A proline sits in a loop of the target, a DnaA-like protein, beside a helix with both charged and nonpolar side chains. A nanobody is modelled across this site, touching it with all three of its binding loops, CDR1 to CDR3.

Target sequence: MSKVEEFYRRVISIACEVCEVDPIMMFSCKREKYVDARNLVIMNLTMKGYTDTVISELTGLTRQAVNYVRNTFPSKYNRSWMLITYQQQISNELAKD

Starting nanobody: QVQLVESGGGLVRPGGSLRLSCAASGSTISNYILGWYRQAPGKQRELVARIGPIGRTKYADSVKGRFTISRDNAKNAVYLQMNSLKPEDTAVYYCNAYDYVPGVKQYWGQGTQVTVSS

Modelled complex:
Amino acid sequence: MSKVEEFYRRVISIACEVCEVDPIMMFSCKREKYVDARNLVIMNLTMKGYTDTVISELTGLTRQAVNYVRNTFPSKYNRSWMLITYQQQISNELAKD
Amino acid sequence: QVQLVESGGGLVRPGGSLRLSCAASGSTISNYILGWYRQAPGKQRELVARIGPIGRTKYADSVKGRFTISRDNAKNAVYLQMNSLKPEDTAVYYCNAYDYVPGVKQYWGQGTQVTVSS
């Protein structure tokens, strides 16, 4: 099991918990809460330095979908106190080693 | 690949208590979302309790205040403390873990029977 896969598992599990979304529906539900949770996961993987190709392989999303989120989500994120608060909680947990 | 094995089920009178254990192997569970589900004969499997890596919990309304999920990452185990048991709690209880590489996958134990009867 690679360090990349372990980091992804940690990020997505923490994001599901923080965002209070159903783990089964993490990639199937179209509601904003779930879209935001997935996009926070992608943002954290991007900040770790992973390429769109690696993120696509981890998530099962297309490379184009990953690229779209990377280019568009920061604008929504920076305007949302709720998303910033969620990210603070995710970051705090990721910093624990 | 995570393997899960439940134990601690049995027959208990109404109002009694049981503690279910789930031992995990094949991978460490510290980064997993873990849960307990139950299935009574002729009914759908339903969520009982879930716990994430941070330690936040979610419970079915029918068990709130009576059941407590916990995890012990050092022992690679998850537990369900069941108090004030009712006949309606009679079911096979399954330990469960969620994985996301790639997509969504669930690992299940074989189950342990809990019977609450006079």

All structures and binding effects described here come from computation, not measurement. Each candidate carries substitutions in the nanobody and is compared with the parent, the best design so far.

What does Ile54Leu/Tyr98Ala/Tyr100Arg do? The predicted effect is strongly negative, and no reliable binding mode emerges. In the parent, both CDR3 tyrosines rest against the target's loop proline, Pro23, while Ile54 in CDR2 touches target Ile14, Glu17 and Glu93. Removing two rings and putting a charge on a nonpolar patch could both be costly.

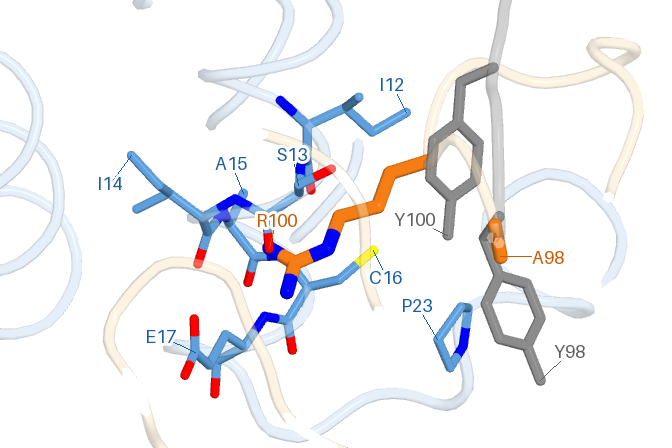
Tyr100Arg and Tyr98Ala are overlaid on the parent's pose, with old side chains gray, new ones orange and target residues, including Ile12, Cys16 and Pro23, blue. The close-ups each come from a single predicted structure, whose polar contacts are dashed; the text goes by what most predictions agree on, which may be fewer bonds.

How does Arg50Leu/Ile54Thr fare? It comes out far behind in the prediction and cannot be placed with confidence. Both positions are in CDR2, where the parent's Arg50 lies against target Pro23. The small, polar threonine may cover target Ile14 poorly, but either substitution could be responsible.

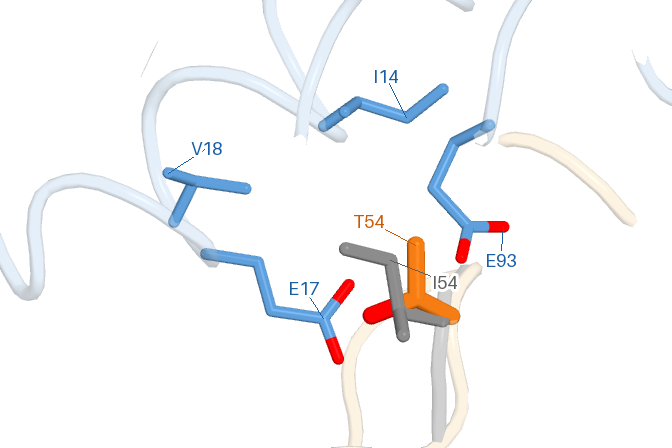
Ile54Thr is overlaid on the parent's pose near target Ile14, Glu17 and Glu93.

What about Asn31Asp/Gly55Lys/Asp99Trp? This candidate has a large negative predicted effect and an uncertain pose. The parent has hydrogen bonds from Asn31 in CDR1 to target Arg10 and from the Gly55 backbone to target Glu17, plus a salt bridge from Asp99 to target Arg9. Tryptophan cannot keep that bridge, though all three loops change at once.

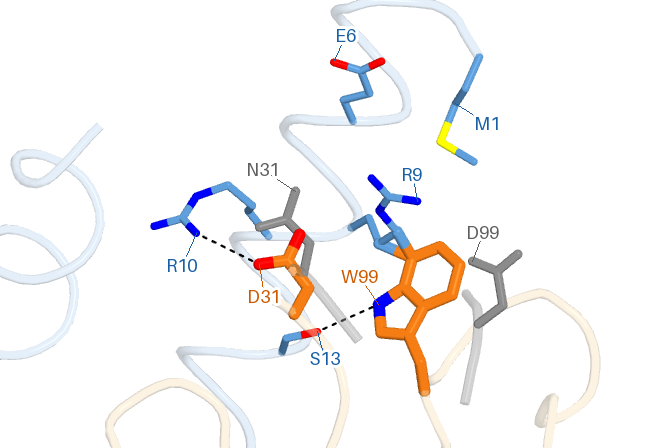
Asn31Asp and Asp99Trp appear with target Glu6, Arg9 and Arg10.

What happens with Arg50Asn alone? It falls far behind in the prediction, with no dependable pose. The shorter, neutral asparagine may lose the contact with target Pro23, which suggests that this parent relies on the arginine.

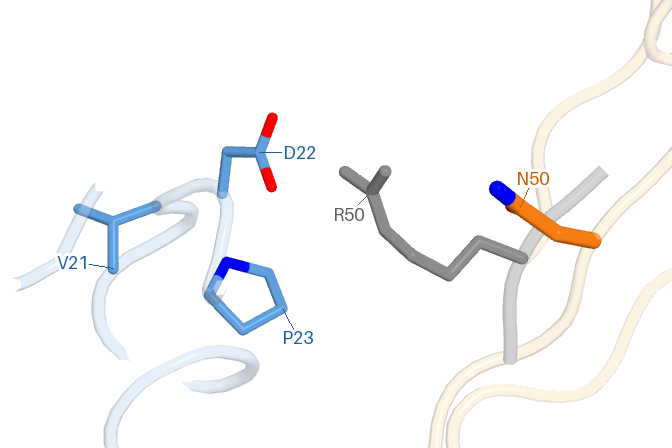
Arg50Asn is shown beside target Asp22 and Pro23.

Where does Tyr100Phe land? It comes out ahead in the prediction and becomes the parent. The tyrosine hydroxyl's hydrogen bond to the target Pro23 backbone disappears. Phenylalanine still nestles against target Tyr8, Ile12, Pro23 and Met26, and adds contact with Cys16 and a backbone hydrogen bond to Tyr8. This largely nonpolar patch seems to prefer a ring without a polar tip.

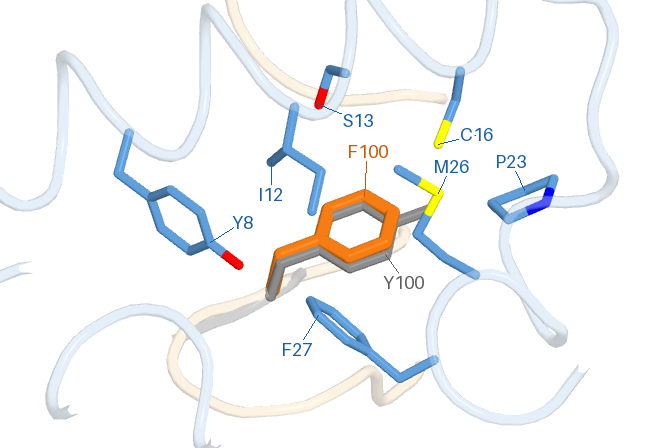
Tyr100Phe sits among target Tyr8, Ile12, Cys16, Pro23 and Met26.

What follows from Pro53Val/Val101Ile? The predicted effect is positive, and both substitutions are carried forward. In CDR2, Val53 keeps proline's contacts with target Ser13 and Ile14 and adds a backbone hydrogen bond to Glu17, plausibly through the amide hydrogen that proline lacks. In CDR3, Ile101 touches target Glu5, Tyr8 and Arg9, as valine does. Binder Tyr32 also gains a hydrogen bond to target Arg9, and binder Gly103 bonds backbone to backbone with target Thr59. Neither substitution can be credited alone.

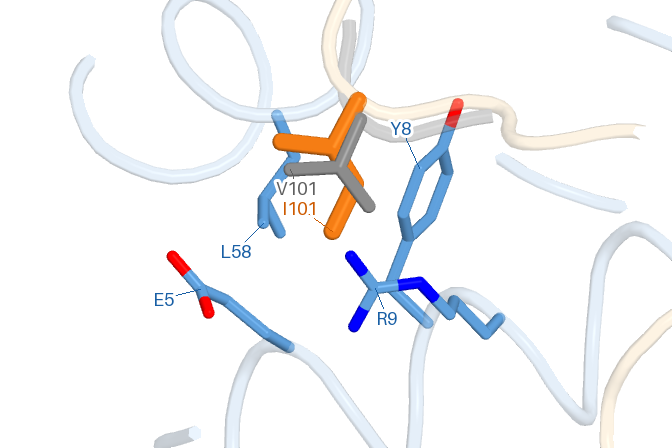
Val101Ile is drawn with target Glu5, Tyr8, Arg9 and Leu58.

How does Asn31Leu/Ile101Asn compare? The prediction puts it far behind. Leu31 still touches the target but gives up hydrogen bonds to its Arg10 and Ser13, while Asn101 loses target Glu5 and Tyr8, keeping only Arg9. Position 31 may need a polar group, position 101 a nonpolar one, or both.

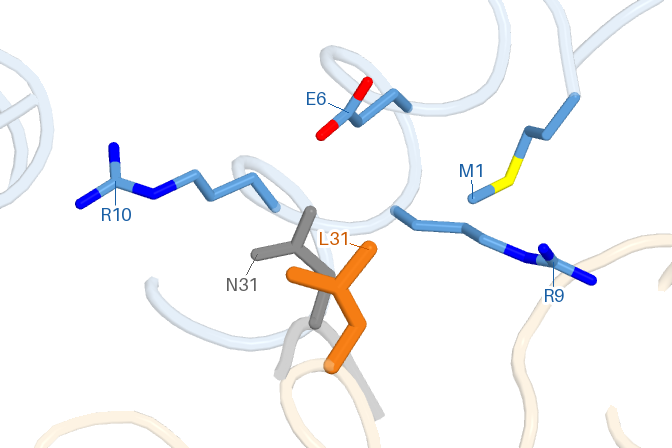
Asn31Leu appears beside target Glu6, Arg9 and Arg10.

What is the effect of Tyr98Arg/Gly103Glu? It is predicted to be strongly negative. Neither new CDR3 residue holds a lasting contact, so the packing against target Pro23 and the backbone bond to target Thr59 both go. Charged side chains may be poor replacements for a ring and a flexible glycine here.

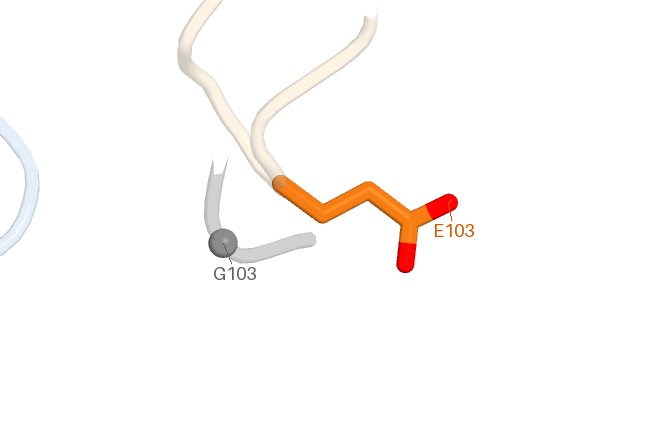
Gly103Glu is shown with the parent overlaid on the new pose and no target residue near enough to draw.

What does Ile33Met change? The predicted effect is about neutral, and the parent stays. Methionine at this CDR1 position meets the same target residues, Ser13, Cys16 and Pro23, so either nonpolar side chain appears to serve.

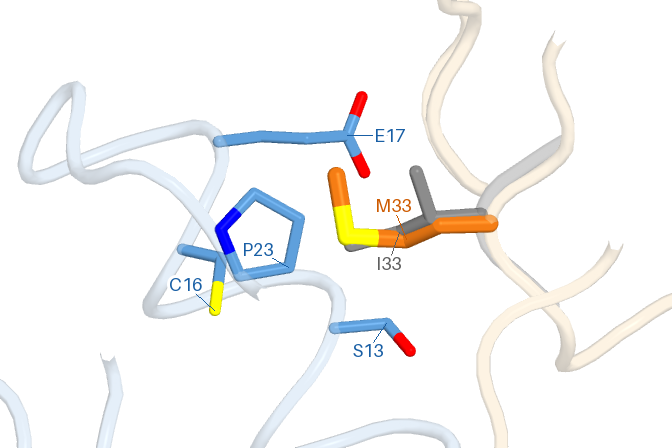
Ile33Met is drawn with target Ser13, Cys16 and Pro23.

And Arg50Ser/Tyr98Ile? This candidate comes out roughly level in the prediction and is not kept. Ile98 preserves the contact with target Pro23. Ser50 loses both arginine's contact there and the salt bridge it makes with target Asp22 in this parent. The contacts do not explain why this is tolerated when Arg50Asn is not, although the parent differs and a second substitution is present.

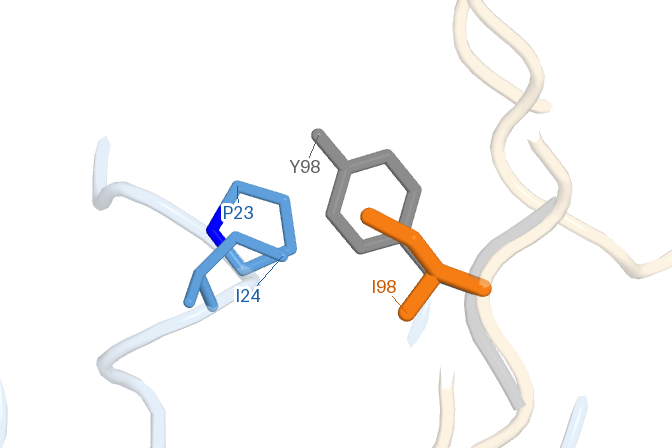
Tyr98Ile lies next to target Pro23 and Ile24.

How does Phe100Leu do? Its predicted effect is large and negative. Leucine reaches target Ile12, Cys16 and Pro23 but loses Met26 and both interactions with Tyr8. Being nonpolar is apparently not enough, and the broad ring seems necessary to span the patch.

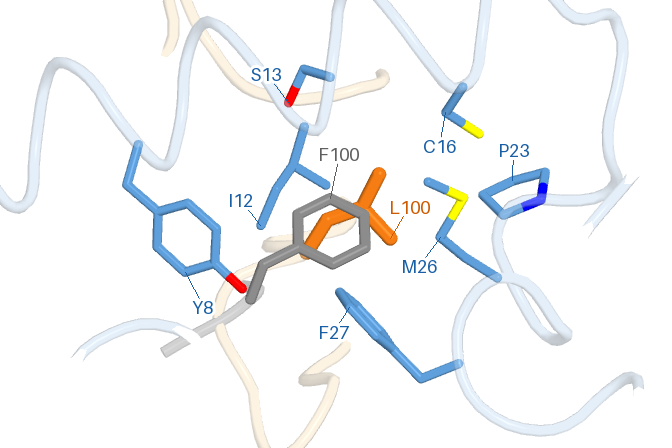
Phe100Leu is shown among target Tyr8, Ile12, Cys16, Pro23 and Met26.

What comes of Ile33Val/Phe100Met/Pro102Met? It ends up far behind in the prediction. Met100 retains target Met26 but loses Tyr8, and the shorter Val33 keeps only target Pro23. The parent's Pro102 just grazes target residues 57 to 60, and Met102 finds no stable partner. The missing ring is a plausible cause, though not an isolated one.

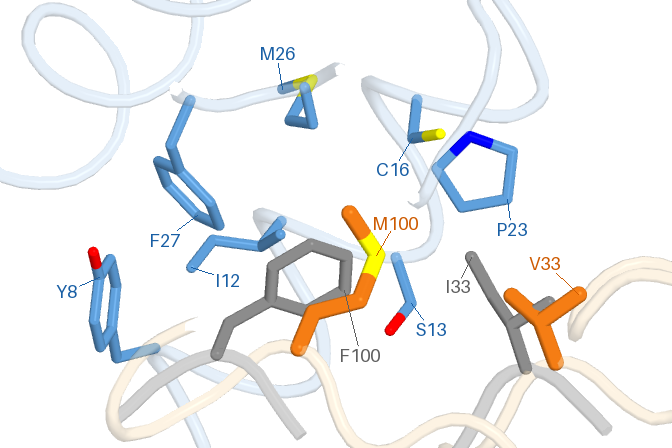
Phe100Met and Ile33Val appear with target Tyr8, Ser13, Cys16, Pro23 and Met26.

Where does Arg50Lys/Gly103Ala stand? It comes out behind in the prediction. Despite its positive charge, Lys50 loses the bridge to target Asp22 and only brushes Pro23, while Ala103 loses the backbone bond to target Thr59. Since this parent tolerates Arg50Ser/Tyr98Ile, the glycine may be the greater loss.

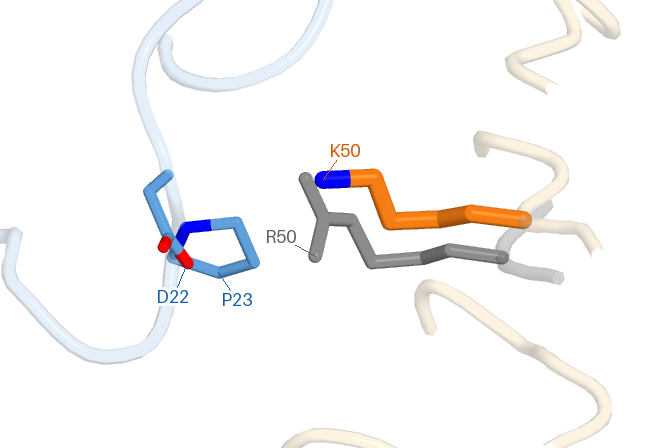
Arg50Lys is drawn near target Asp22 and Pro23.

What results from Tyr32Asp/Tyr98Gly/Phe100Ile? The predicted effect is strongly negative, with no trustworthy pose to inspect. Three rings go together, which in the parent cover target Arg9, Pro23 and the patch around Ile12. The result fits a need for a ring at position 100 without singling it out.

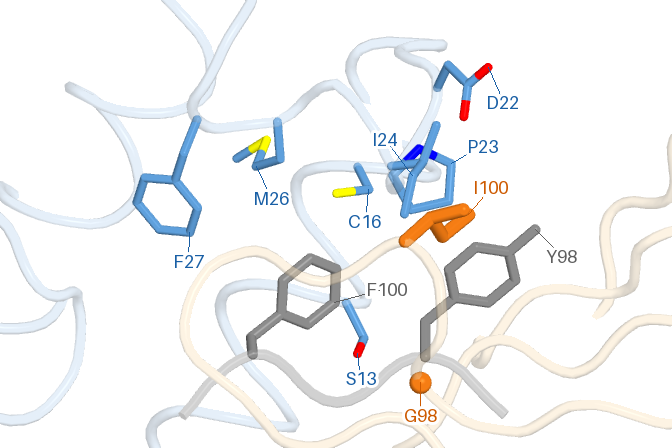
Phe100Ile and Tyr98Gly are overlaid on the parent's pose near target Cys16, Pro23, Ile24 and Met26.

How does Arg56His/Val104Thr turn out? The prediction leaves it about even with the parent, which is retained. His56 in CDR2 keeps its packing and its own backbone's bond with target Glu17, but loses hydrogen bonds to the Glu17 backbone and to target Gln89. Thr104 in CDR3 still touches target Ile24 and adds a hydrogen bond to the Pro23 backbone. The gain may offset the losses.

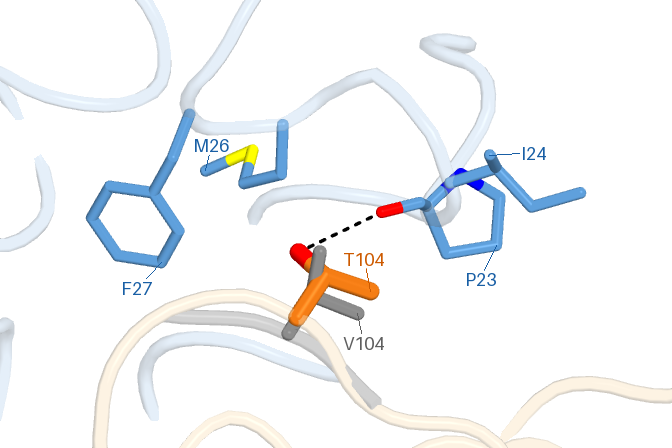
Val104Thr appears with target Pro23, Ile24, Met26 and Phe27.

What about Phe100Leu/Pro102Tyr? Its predicted effect is negative. Leu100 again loses target Tyr8 and Met26, while Tyr102 forms a hydrogen bond with target Glu5 and leans on Leu58. The setback is smaller than with Phe100Leu alone, so the tyrosine probably compensates in part.

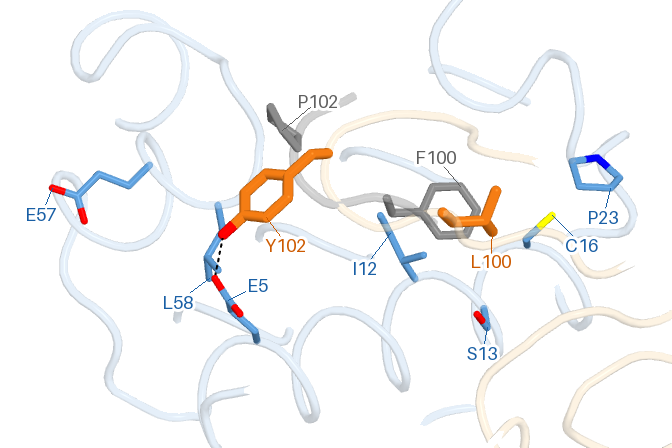
Phe100Leu and Pro102Tyr are shown with target Glu5, Ile12, Pro23 and Leu58.

What does Ile54Tyr/Ile101His bring? It comes out far behind in the prediction, and its placement is unresolved. The parent's Ile54 fits against target Ile14, Glu17 and Glu93, and its Ile101 against target Glu5, Tyr8 and Arg9. More polar, rigid rings may be a poor match for either spot.

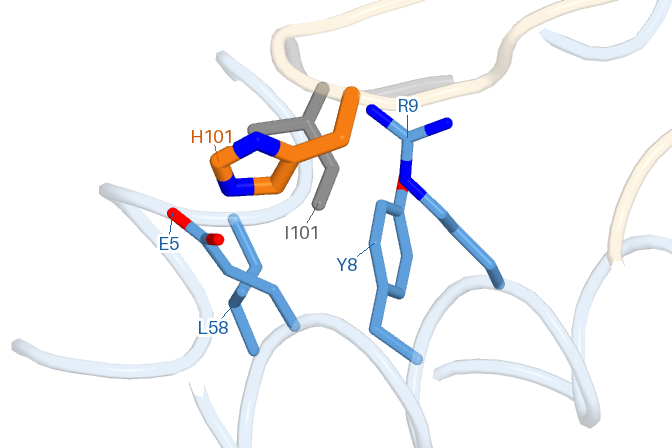
Ile101His is drawn beside target Glu5, Tyr8, Arg9 and Leu58.

How does Ser30Arg/Tyr32Arg/Tyr98Leu fare? It comes out ahead in the prediction and becomes the parent. Leu98 touches target Ile24 as well as Pro23, and binder Val104 gains contact with target Phe27. In CDR1, Ser30 only skims target Arg10 and Arg30 has no lasting contact, while Arg32 trades packing and a hydrogen bond with target Arg9 for a like charge close to it. Better nonpolar packing may outweigh that repulsion and the loss of contacts with target Cys16, but the contacts do not fully explain the gain.

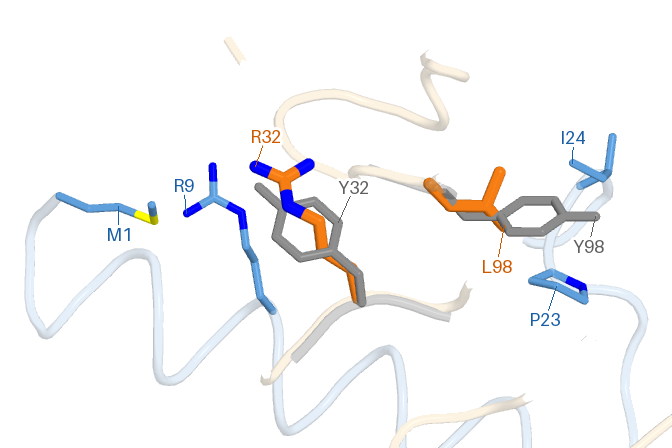
Tyr98Leu and Tyr32Arg appear with target Arg9, Pro23 and Ile24.

The best design overall is Ser30Arg/Tyr32Arg/Pro53Val/Tyr98Leu/Tyr100Phe/Val101Ile. It comes out far ahead of the starting nanobody in the prediction, with a confidently modelled interface.

Its sequence: QVQLVESGGGLVRPGGSLRLSCAASGSTIRNRILGWYRQAPGKQRELVARIGVIGRTKYADSVKGRFTISRDNAKNAVYLQMNSLKPEDTAVYYCNALDFIPGVKQYWGQGTQVTVSS

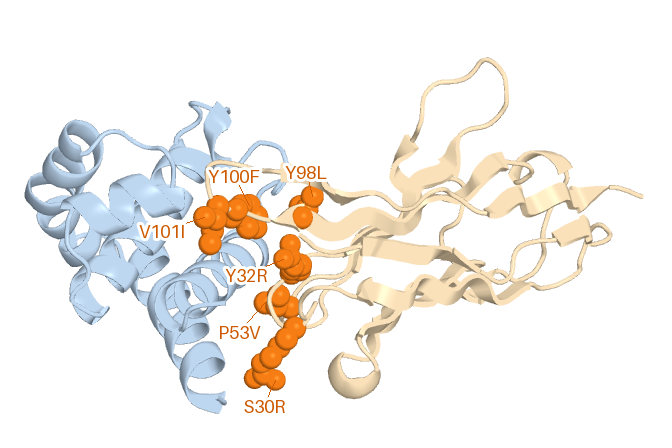
The whole complex shows the target in pale blue and the nanobody in pale orange, with side chains that differ from the start as orange spheres.

Against this target, the predictions favor a nonpolar core. The clearest preference is phenylalanine at binder position 100, spanning target Tyr8, Ile12, Pro23 and Met26. Around it they favor isoleucine or methionine at 33 and, on the evidence of combined substitutions, leucine at 98, valine at 53 and isoleucine at 54 and 101.

Polar contacts surround that core in the best model. The binder backbone from 53 to 56 bonds to target Glu17, and binder Asn31, Asp99 and Gly103 engage target Arg10, Arg9 and Thr59, respectively. Binder Arg50, which pairs with target Asp22, is safer kept, though one candidate does without it. The predictions argue against non-aromatic residues at 100 and, less certainly, against polar side chains at 54 or 101, tiny or charged ones at 98, and replacing the glycine at 103.